# Editing an antibody Fv against a Nudix hydrolase domain-containing protein

The target is a Nudix hydrolase domain-containing protein from the Patescibacteria group.

Target sequence: MSKFQKIESIGIVLLNAQNKVLVVFKKMTRVWEYPQGTREVNEDPLETLKREVAEETNIKNFRLVKDFCKKTYYRFSRDKELFDKTVTYFLGMTNEEVKLSEEHEQYRWCSFEEANRLFRHENHKKVLEAVVKRLGQPLIYLD

Starting Fv, numbered sequentially along each chain: VH: QVQLVQSGAEVKKPGSSVKVSCKVSGGSIKDHFYNWVRQAPGQGLEWMGRIFPLFKLTNYAQKFQGRVTITADESTSTAYMELSSLRSEDTAVYYCARLEFESRTLIWGQGTMVTVSS VL: DIQMTQSPSSLSASVGDRVTITCQASQDIRKAVNWYQHKPGKAPNLLISDASSLQTGVPSRFSGSGSGTHFTFTISSLQPEDIATYYCQHIFNLFVLTFGQGTKLEIK

Modelled complex:
């Protein structure tokens, strides 16, 4: 039986004051996605999220929406190795401007329609739909 | 500024259907919740249902399940509410209303009077 | 489902009177209440958001207060143009819009 290597990543759907979604273009993968990064050993999800958001976008201040957590799962192969990836997405709000790291070519603040059009993977679209369902309820923030 | 402009008043016979339009100016229809609310004479405001057009997500009040259909045409930026099997108690002013997420407030259309009579 | 019970159903008052309308939610909704003024032939007009936040252009004689399950809407000095039906609406769960029954305000 093939053995799948596990990858756990933390991502965020980040909205600004105009309800635009932050999407980033990763140089290596050449796709638009939400900001995300791999969970480090002994790091809880919130620590990972704060570190990854700051590293990718230089956004340091954002507020997480309570009671939103969407997990996605997919498998892929690379260099004859098999991977089983889980990405856990949170929802947050910010008024800060983006300053990209050297790892990224581009970013955009998108409407939901634009983001949905830019995403190539169904998982990203499903996360966006889950966000819209959550936004139909009062926004309560974690402090 | 965003405006919601509704179709004109209608007079209908019992047992027929009505379809009210709500055209959005000043932006895309896809990215917002559009609610339908009615007020019958001497009655309060009554929520009927809503749509989020991008994902075609609809929800209907239980009272109207099976009689109401809410749709949107993205190419014309227009939301629709269709109510079937009309009765005299369906005589009301029908409003569309767009939810503004962050403020949790509504932008209203001007209303459409629907009169159901023999 | 959250129910909103509004009181009174109708109210007669004189110009200059202080008018008070109350709304009770069936569960704790923090400050998630909006207040609307509705005049015949017009769309509902938002006066107060989040229990107490006065909307731009709304006269200062209108105010709101409360949290939890009990909410109050006040007109400090009634004017002739304030004749309308007033509604509370919870905004705690926007999946379903829920309005109080309304209070019809009349001039004596």
């Amino acid at each position: 039986m093939s053995k799948f290597q596990k990858i756990e990543s933390i991502g965020i759907v980040l909205l600004n004051a105009q309800n635009k979604v932050l999407v980033v273009f990763k140089k290596m993968t050449r796709v638009w996605e939400y900001p995300q990064g791999t969970r480090e050993v002994n790091e809880d999800p919130l620590e990972t999220l704060k570190r990854e958001v700051a590293e990718e976008t230089n956004i340091k201040n954002f507020r997480l929406v309570k009671d939103f957590c969407k997990k996605t799962y997919y498998r892929f192969s690379r260099d004859k190795e098999l991977f089983d990836k889980t990405v856990t997405y949170f929802l947050g709000m910010t008024n800060e401007e983006v300053k990209l790291s050297e790892e990224h070519e581009q970013y955009r603040w998108c409407s939901f329609e634009e983001a949905n059009r830019l995403f190539r993977h169904e998982n990203h679209k499903k996360v966006l739909e889950a966000v819209v369902k959550r936004l139909g309820q009062p926004l309560i923030y974690l402090d | 500024q965003v405006q919601l402009v509704q179709s004109g008043a209608e007079v209908k016979k019992p047992g027929s259907s009505v379809k009210v339009s709500c055209k959005v100016s000043g932006g895309s229809i896809k990215d917002h919740f559009y609610n339908w609310v009615r007020q019958a004479p001497g009655q309060g405001l009554e929520w009927m249902g809503r749509i989020f057009p991008l994902f075609k997500l609809t929800n209907y009040a239980q009272k109207f399940q099976g009689r109401v259909t809410i749709t949107a045409d993205e190419s014309t930026s227009t939301a629709y509410m269709e109510l079937s099997s009309l009765r005299s108690e369906d005589t009301a002013v029908y409003y569309c209303a767009r939810l503004e997420f962050e403020s949790r407030t509504l932008i209203w259309g001007q209303g459409t009077m629907v009169t159901v009579s023999s | 489902d959250i129910q909103m019970t509004q009181s009174p159903s109708s109210l007669s008052a004189s110009v200059g009177d202080r008018v008070t309308i109350t709304c009770q939610a069936s569960q704790d909704i923090r400050k998630a209440v909006n207040w609307y003024q509705h005049k015949p032939g017009k769309a509902p007009n938002l006066l107060i958001s989040d229990a107490s936040s006065l909307q731009t252009g709304v006269p200062s004689r209108f105010s709101g207060s409360g949290s939890g399950t009990h909410f109050t809407f006040t007109i400090s000095s009634l004017q002739p143009e304030d004749i309308a039906t007033y509604y509370c609406q919870h905004i705690f769960n926007l999946f379903v819009l829920t309005f109080g029954q309304g209070t019809k305000l009349e001039i004596k």

Every structure and outcome here is predicted, not measured.

## Candidate 1: heavy S28A, L54R, F55G

Would these edits tighten or loosen the grip on the target?

Result: Loosen it greatly, the prediction says. Originally, heavy S28 hydrogen-bonds to target E113, heavy L54 meets target F112 and E113, and heavy F55 lies against target N116, L128, E129 and V132. The variant has no reliable pose, plausibly because it sacrifices hydrophobic packing on these helices.

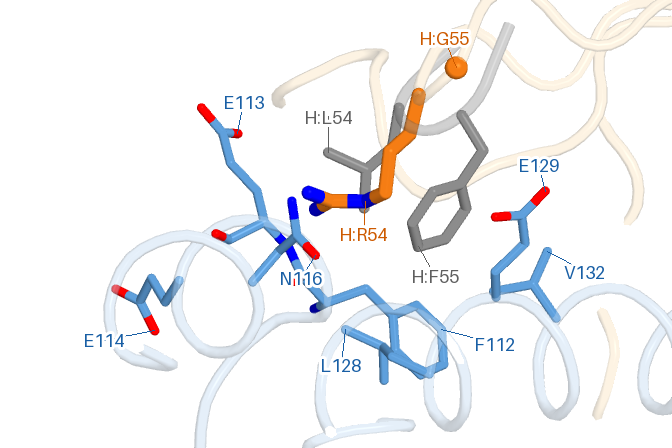
Heavy L54R and F55G on the earlier pose near target F112 and V132, with old side chains gray, new ones orange and target residues blue. Dashes in these pictures mark polar contacts in a single prediction; the text counts only contacts that most of the models share.

## Candidate 2: light F95Y, V96T

Which binds more strongly, this variant or the running best?

Result: The variant is predicted stronger and becomes the running best. In CDR-L3, light F95 only grazes target G136, whereas tyrosine, a ring with an added hydroxyl, rests against target L135. Light 96 makes no lasting contact either way, so tyrosine is the likelier contributor, though neither edit is tested alone.

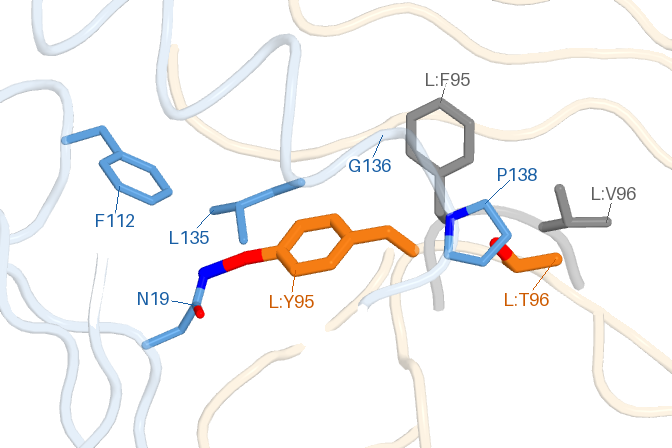
Light F95Y and V96T on the new pose near target L135 and G136.

## Candidate 3: heavy S28T, D31S, F101M

After these edits, how well does the Fv bind?

Result: Better, by prediction, and all three carry forward. Flexible heavy M101 keeps the packing against target N19 and adds a backbone hydrogen bond, while light Y95 gains target Q137 and P138. Heavy D31S removes a negative charge beside target E113. These changes may outweigh the hydrogen bonds lost at heavy 28 and 31.

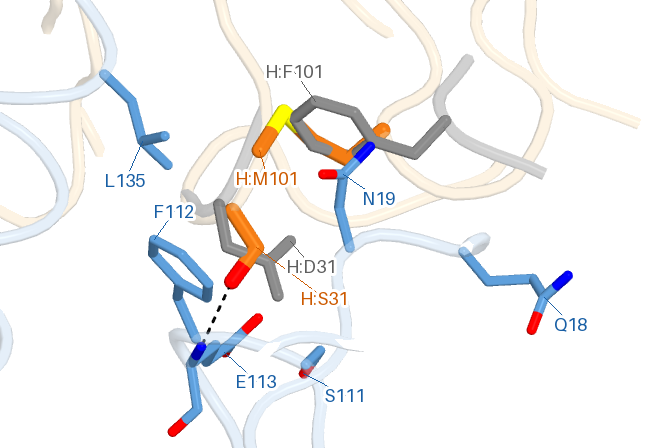
Heavy D31S and F101M near target N19 and E113.

## Candidate 4: heavy S31Y, E102M, R104Y

Would these edits tighten or loosen the grip?

Result: The modelled grip loosens sharply, leaving no dependable pose. Beforehand, heavy S31 touches target E113, heavy E102 meets target Q18 and K20, and heavy R104 brushes target A17 and N19. Stripping charges from CDR-H3 may suit that polar loop poorly, and tyrosine may crowd heavy 31.

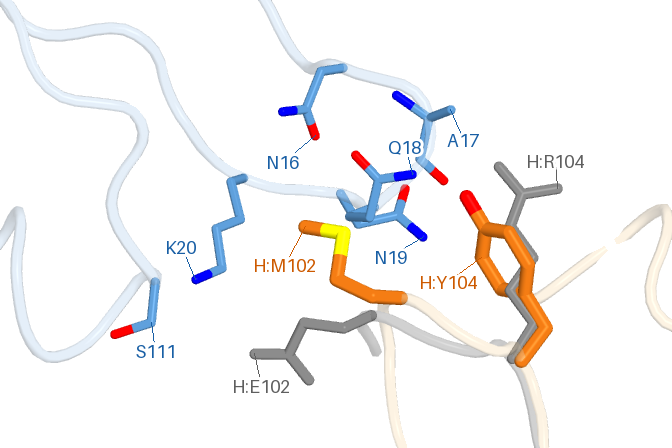
Heavy E102M and R104Y on the earlier pose near target Q18, N19 and K20.

## Candidate 5: heavy R50S, L54Y, M101L

Ranked against the running best, is this variant stronger or weaker?

Result: Far weaker, as computed. Short heavy S50 loses arginine's hydrogen bond to the target G136 backbone. Heavy Y54 gains a hydrogen bond to target N116, but heavy F55 loses that neighbor. Heavy L101 shifts its packing to target F112, and light Y95 leaves target Q137 and P138. The losses apparently dominate.

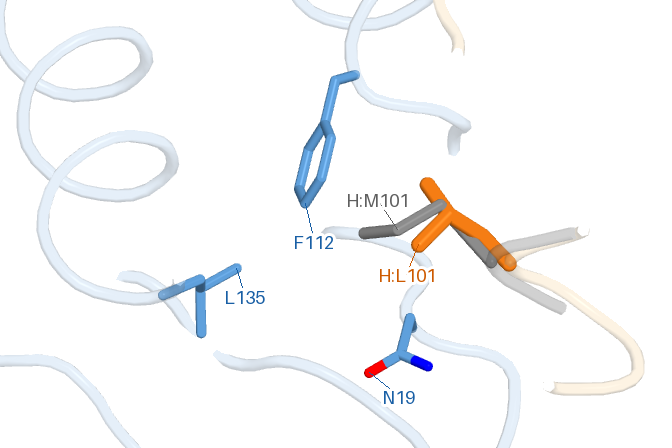
Heavy M101L near target N19, F112 and L135.

## Candidate 6: heavy S31R, F55H, E102Y

How well does the Fv bind after these edits?

Result: Much less well, the prediction suggests, and its placement is uncertain. Smaller, more polar histidine may cover target L128 and V132 poorly compared with heavy F55. The other edits could also disturb contacts with target E113, Q18 and K20.

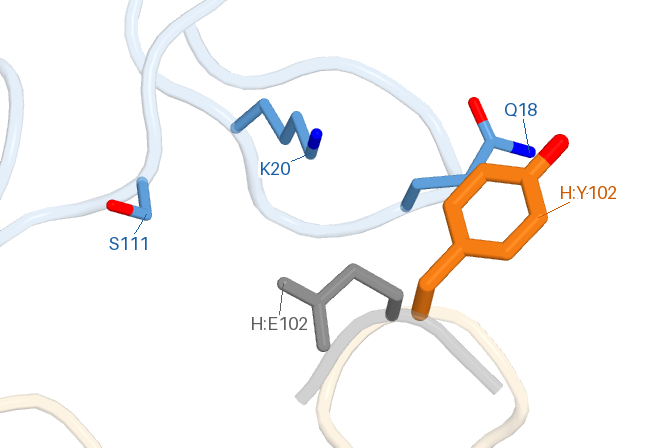
Heavy E102Y on the earlier pose near target Q18 and K20.

## Candidate 7: heavy S31K, F55L

Does this pair tighten or loosen the hold?

Result: It is expected to loosen it greatly. Lysine at heavy 31 could in principle pair with target E113, but no trustworthy pose emerges. Leucine keeps heavy 55 hydrophobic yet may lack the ring's broad packing surface.

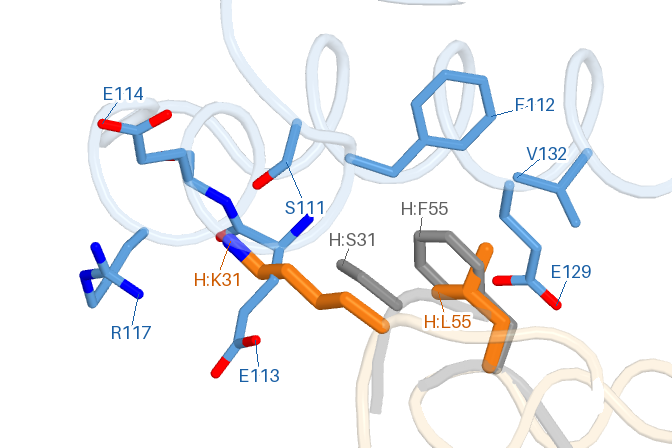
Heavy F55L and S31K on the earlier pose near target E113, E129 and V132.

## Candidate 8: heavy M101H, E102D, R104I

Which is stronger, the variant or the running best?

Result: The running best, by a wide predicted margin. Heavy H101 loses the backbone hydrogen bond to target N19 and merely skims the surface. Shorter heavy D102 keeps target Q18 but misses K20, and heavy I104 loses arginine's faint contacts. CDR-H3 seems to need the reach of its longer side chains.

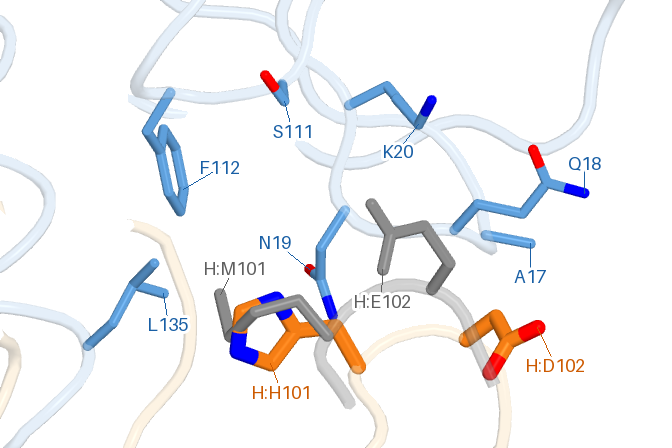
Heavy M101H and E102D near target Q18, N19 and K20.

## Candidate 9: heavy K30L, L57N; light L94H

With these edits, how well does the Fv bind?

Result: About as well as before, by prediction, so the running best stays. Heavy L30 still touches target E113, and heavy N57 keeps target V132 but drops K133. Light H94 gives up only glancing contacts. These positions appear tolerant here, even though heavy F33 also leaves target V132.

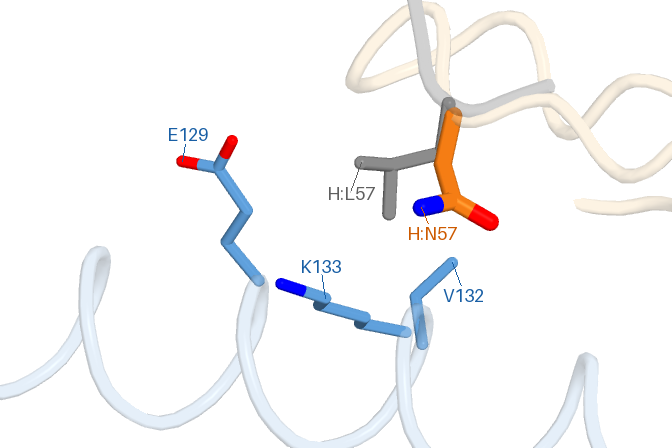
Heavy L57N near target V132 and K133.

## Candidate 10: heavy K30Y, L54F, F55W

Would these aromatics tighten or loosen the grip?

Result: Loosen it severely, as modelled, with no convincing pose. The replaced residues already fit against the helices bearing target E113, N116 and V132, so larger rings may overfill that space.

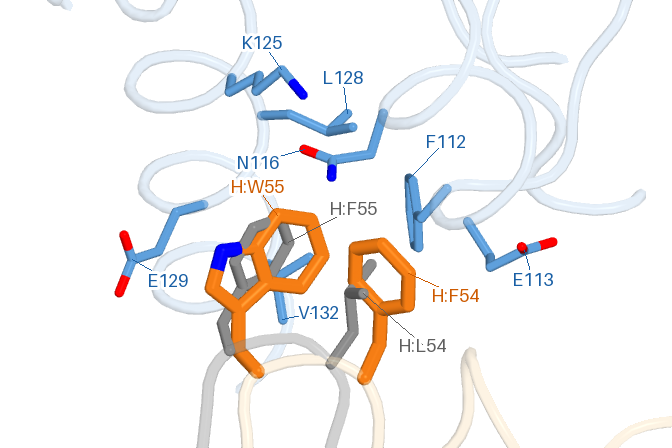
Heavy F55W and L54F near target F112, N116 and V132.

## Candidate 11: heavy T28Y, F33N

Does this variant or the running best bind more strongly?

Result: The running best is predicted far stronger. There, heavy T28 grazes target E113 and heavy F33 covers target V132. The variant cannot be placed reliably, perhaps because asparagine removes hydrophobic cover or tyrosine adds awkward bulk to CDR-H1.

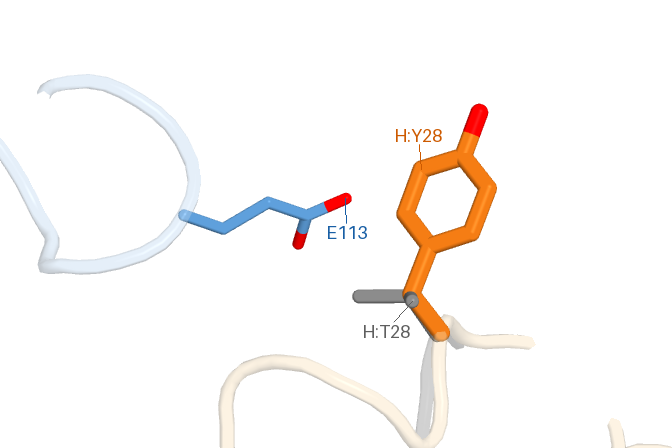
Heavy T28Y on the earlier pose near target E113.

## Candidate 12: heavy F55I, N59P; light Y95F

After these edits, how does binding fare?

Result: Far worse in the prediction, with no settled pose. Branched isoleucine replaces the ring against target V132, and proline may distort CDR-H2 where heavy N59 brushes target G136. Light 95 loses its hydroxyl beside target G136 to P138. Any of these could contribute.

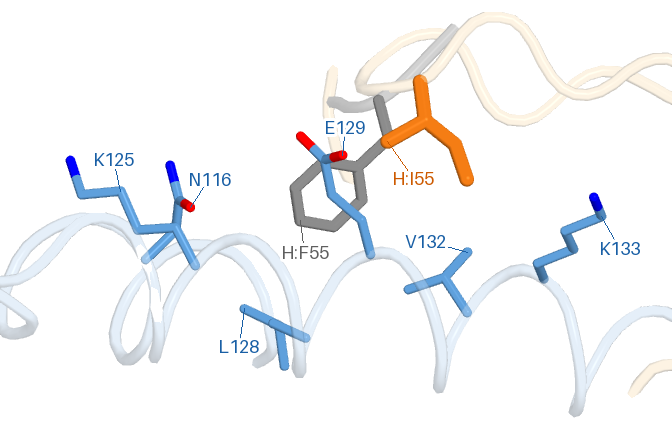
Heavy F55I near target N116, L128 and V132.

## Candidate 13: heavy K30Y, R50G, L57R

Would the grip tighten or loosen with these edits?

Result: The computed grip loosens greatly, and the pose is unresolved. Tyrosine replaces the lysine beside target E113, and glycine removes the side chain bonding to target G136. Heavy R57 might also be repelled by target K133, which leucine packs against.

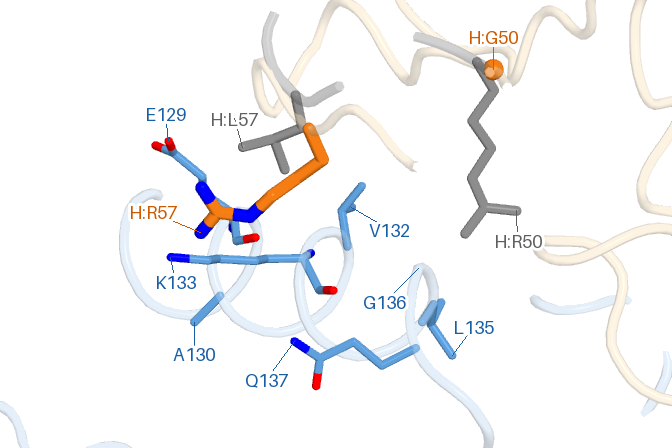
Heavy L57R and R50G on the earlier pose near target K133 and G136.

## Candidate 14: heavy K30Y, F55K

Which ranks as the stronger binder, this variant or the running best?

Result: Predictions strongly favor the running best, and the variant finds no credible pose. Lysine at heavy 55 would bring charge to hydrophobic target L128 and V132, probably a poor match. Heavy K30Y, beside target E113, may share responsibility.

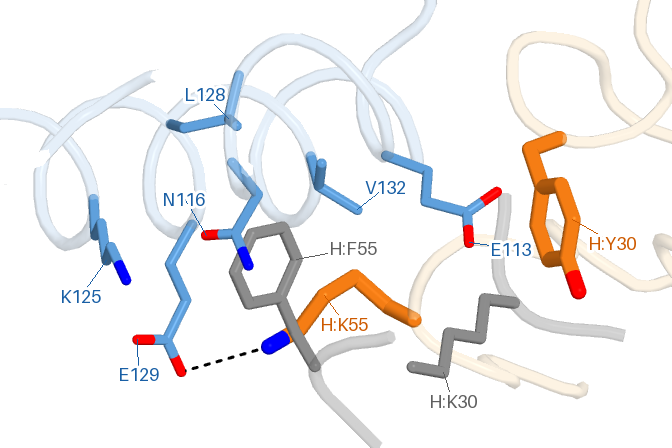
Heavy F55K and K30Y near target E113, L128 and V132.

## Candidate 15: heavy S31D, L57I; light Y95N

How well does the Fv bind once these edits are made?

Result: Predicted binding improves, making this the running best. Restored heavy D31 hydrogen-bonds to target S111 and the E113 backbone, perhaps offsetting the nearby like charge. Heavy I57 keeps target V132 and K133. Smaller light N95 trades packing on target Q137 and P138 for a backbone-to-backbone hydrogen bond with G136.

Heavy R104 and light R30 gain bonds to the backbone of target L135 and L139 respectively, while heavy R50 and M101 lose theirs to target G136 and N19. The benefit may come from this wider resettling.

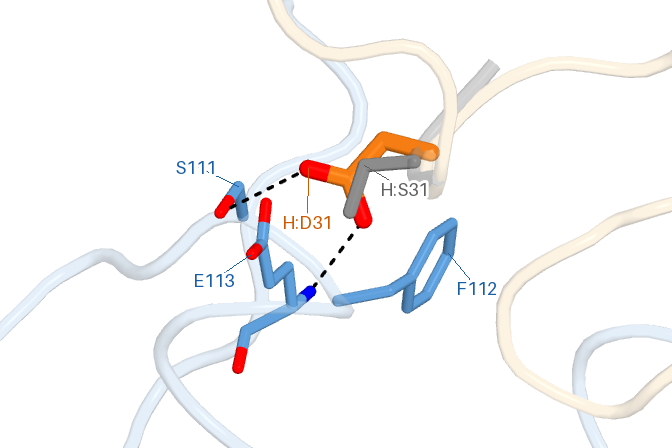
Heavy S31D near target S111, F112 and E113.

## Candidate 16: heavy F55Y; light L94T

Would this pair tighten or loosen the grip?

Result: Loosen it greatly, by prediction. Heavy Y55 keeps most of phenylalanine's packing and hydrogen-bonds to target N116, but heavy L54 loses that contact. Light T94 loses leucine's backbone bond to target G136, and heavy R104 releases target L135. The new bond apparently cannot repay these losses.

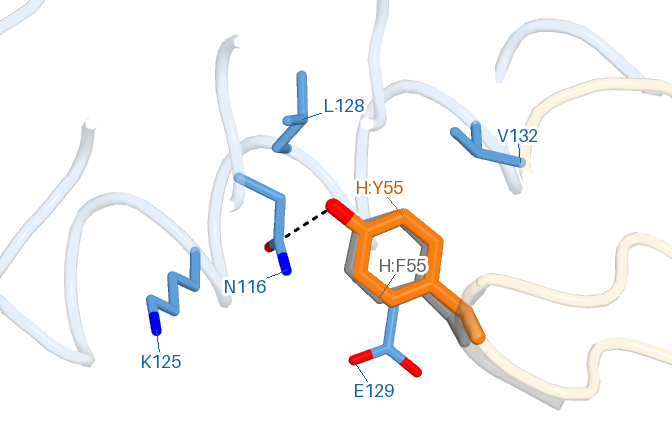
Heavy F55Y near target N116, L128 and V132.

## The overall best

Candidate 15 is predicted to bind far better than the start. It carries heavy S28T, L57I and F101M with light F95N and V96T.

Final sequence: VH: QVQLVQSGAEVKKPGSSVKVSCKVSGGTIKDHFYNWVRQAPGQGLEWMGRIFPLFKITNYAQKFQGRVTITADESTSTAYMELSSLRSEDTAVYYCARLEMESRTLIWGQGTMVTVSS VL: DIQMTQSPSSLSASVGDRVTITCQASQDIRKAVNWYQHKPGKAPNLLISDASSLQTGVPSRFSGSGSGTHFTFTISSLQPEDIATYYCQHIFNLNTLTFGQGTKLEIK

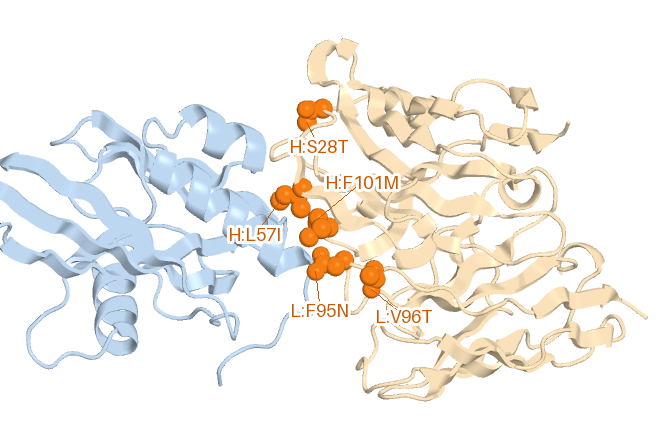
The final complex, with the target pale blue, the binder pale orange and side chains that differ from the start as orange spheres.

## What does this target want from a binder?

The predictions favor hydrophobic cover on the target's helices: heavy F33, F52, F55 and I57 around target V132, heavy L54 on target F112, and flexible heavy M101 on target L135. Around target E113, they favor polar partners in heavy T28, K30 and D31, although leucine at heavy 30 and serine at heavy 31 appear tolerated. They also favor hydrogen bonds to the target's backbone from L135 to L139, supplied by heavy R104, light R30 and the backbones of light L94 and N95.

They disfavor every candidate that replaces heavy F55, even with another aromatic. The same holds for those that enlarge heavy 54, put bulky residues at heavy 30 or 31, or replace heavy R50, E102 or R104. Because these edits always come with others, each warning is an inference from combinations.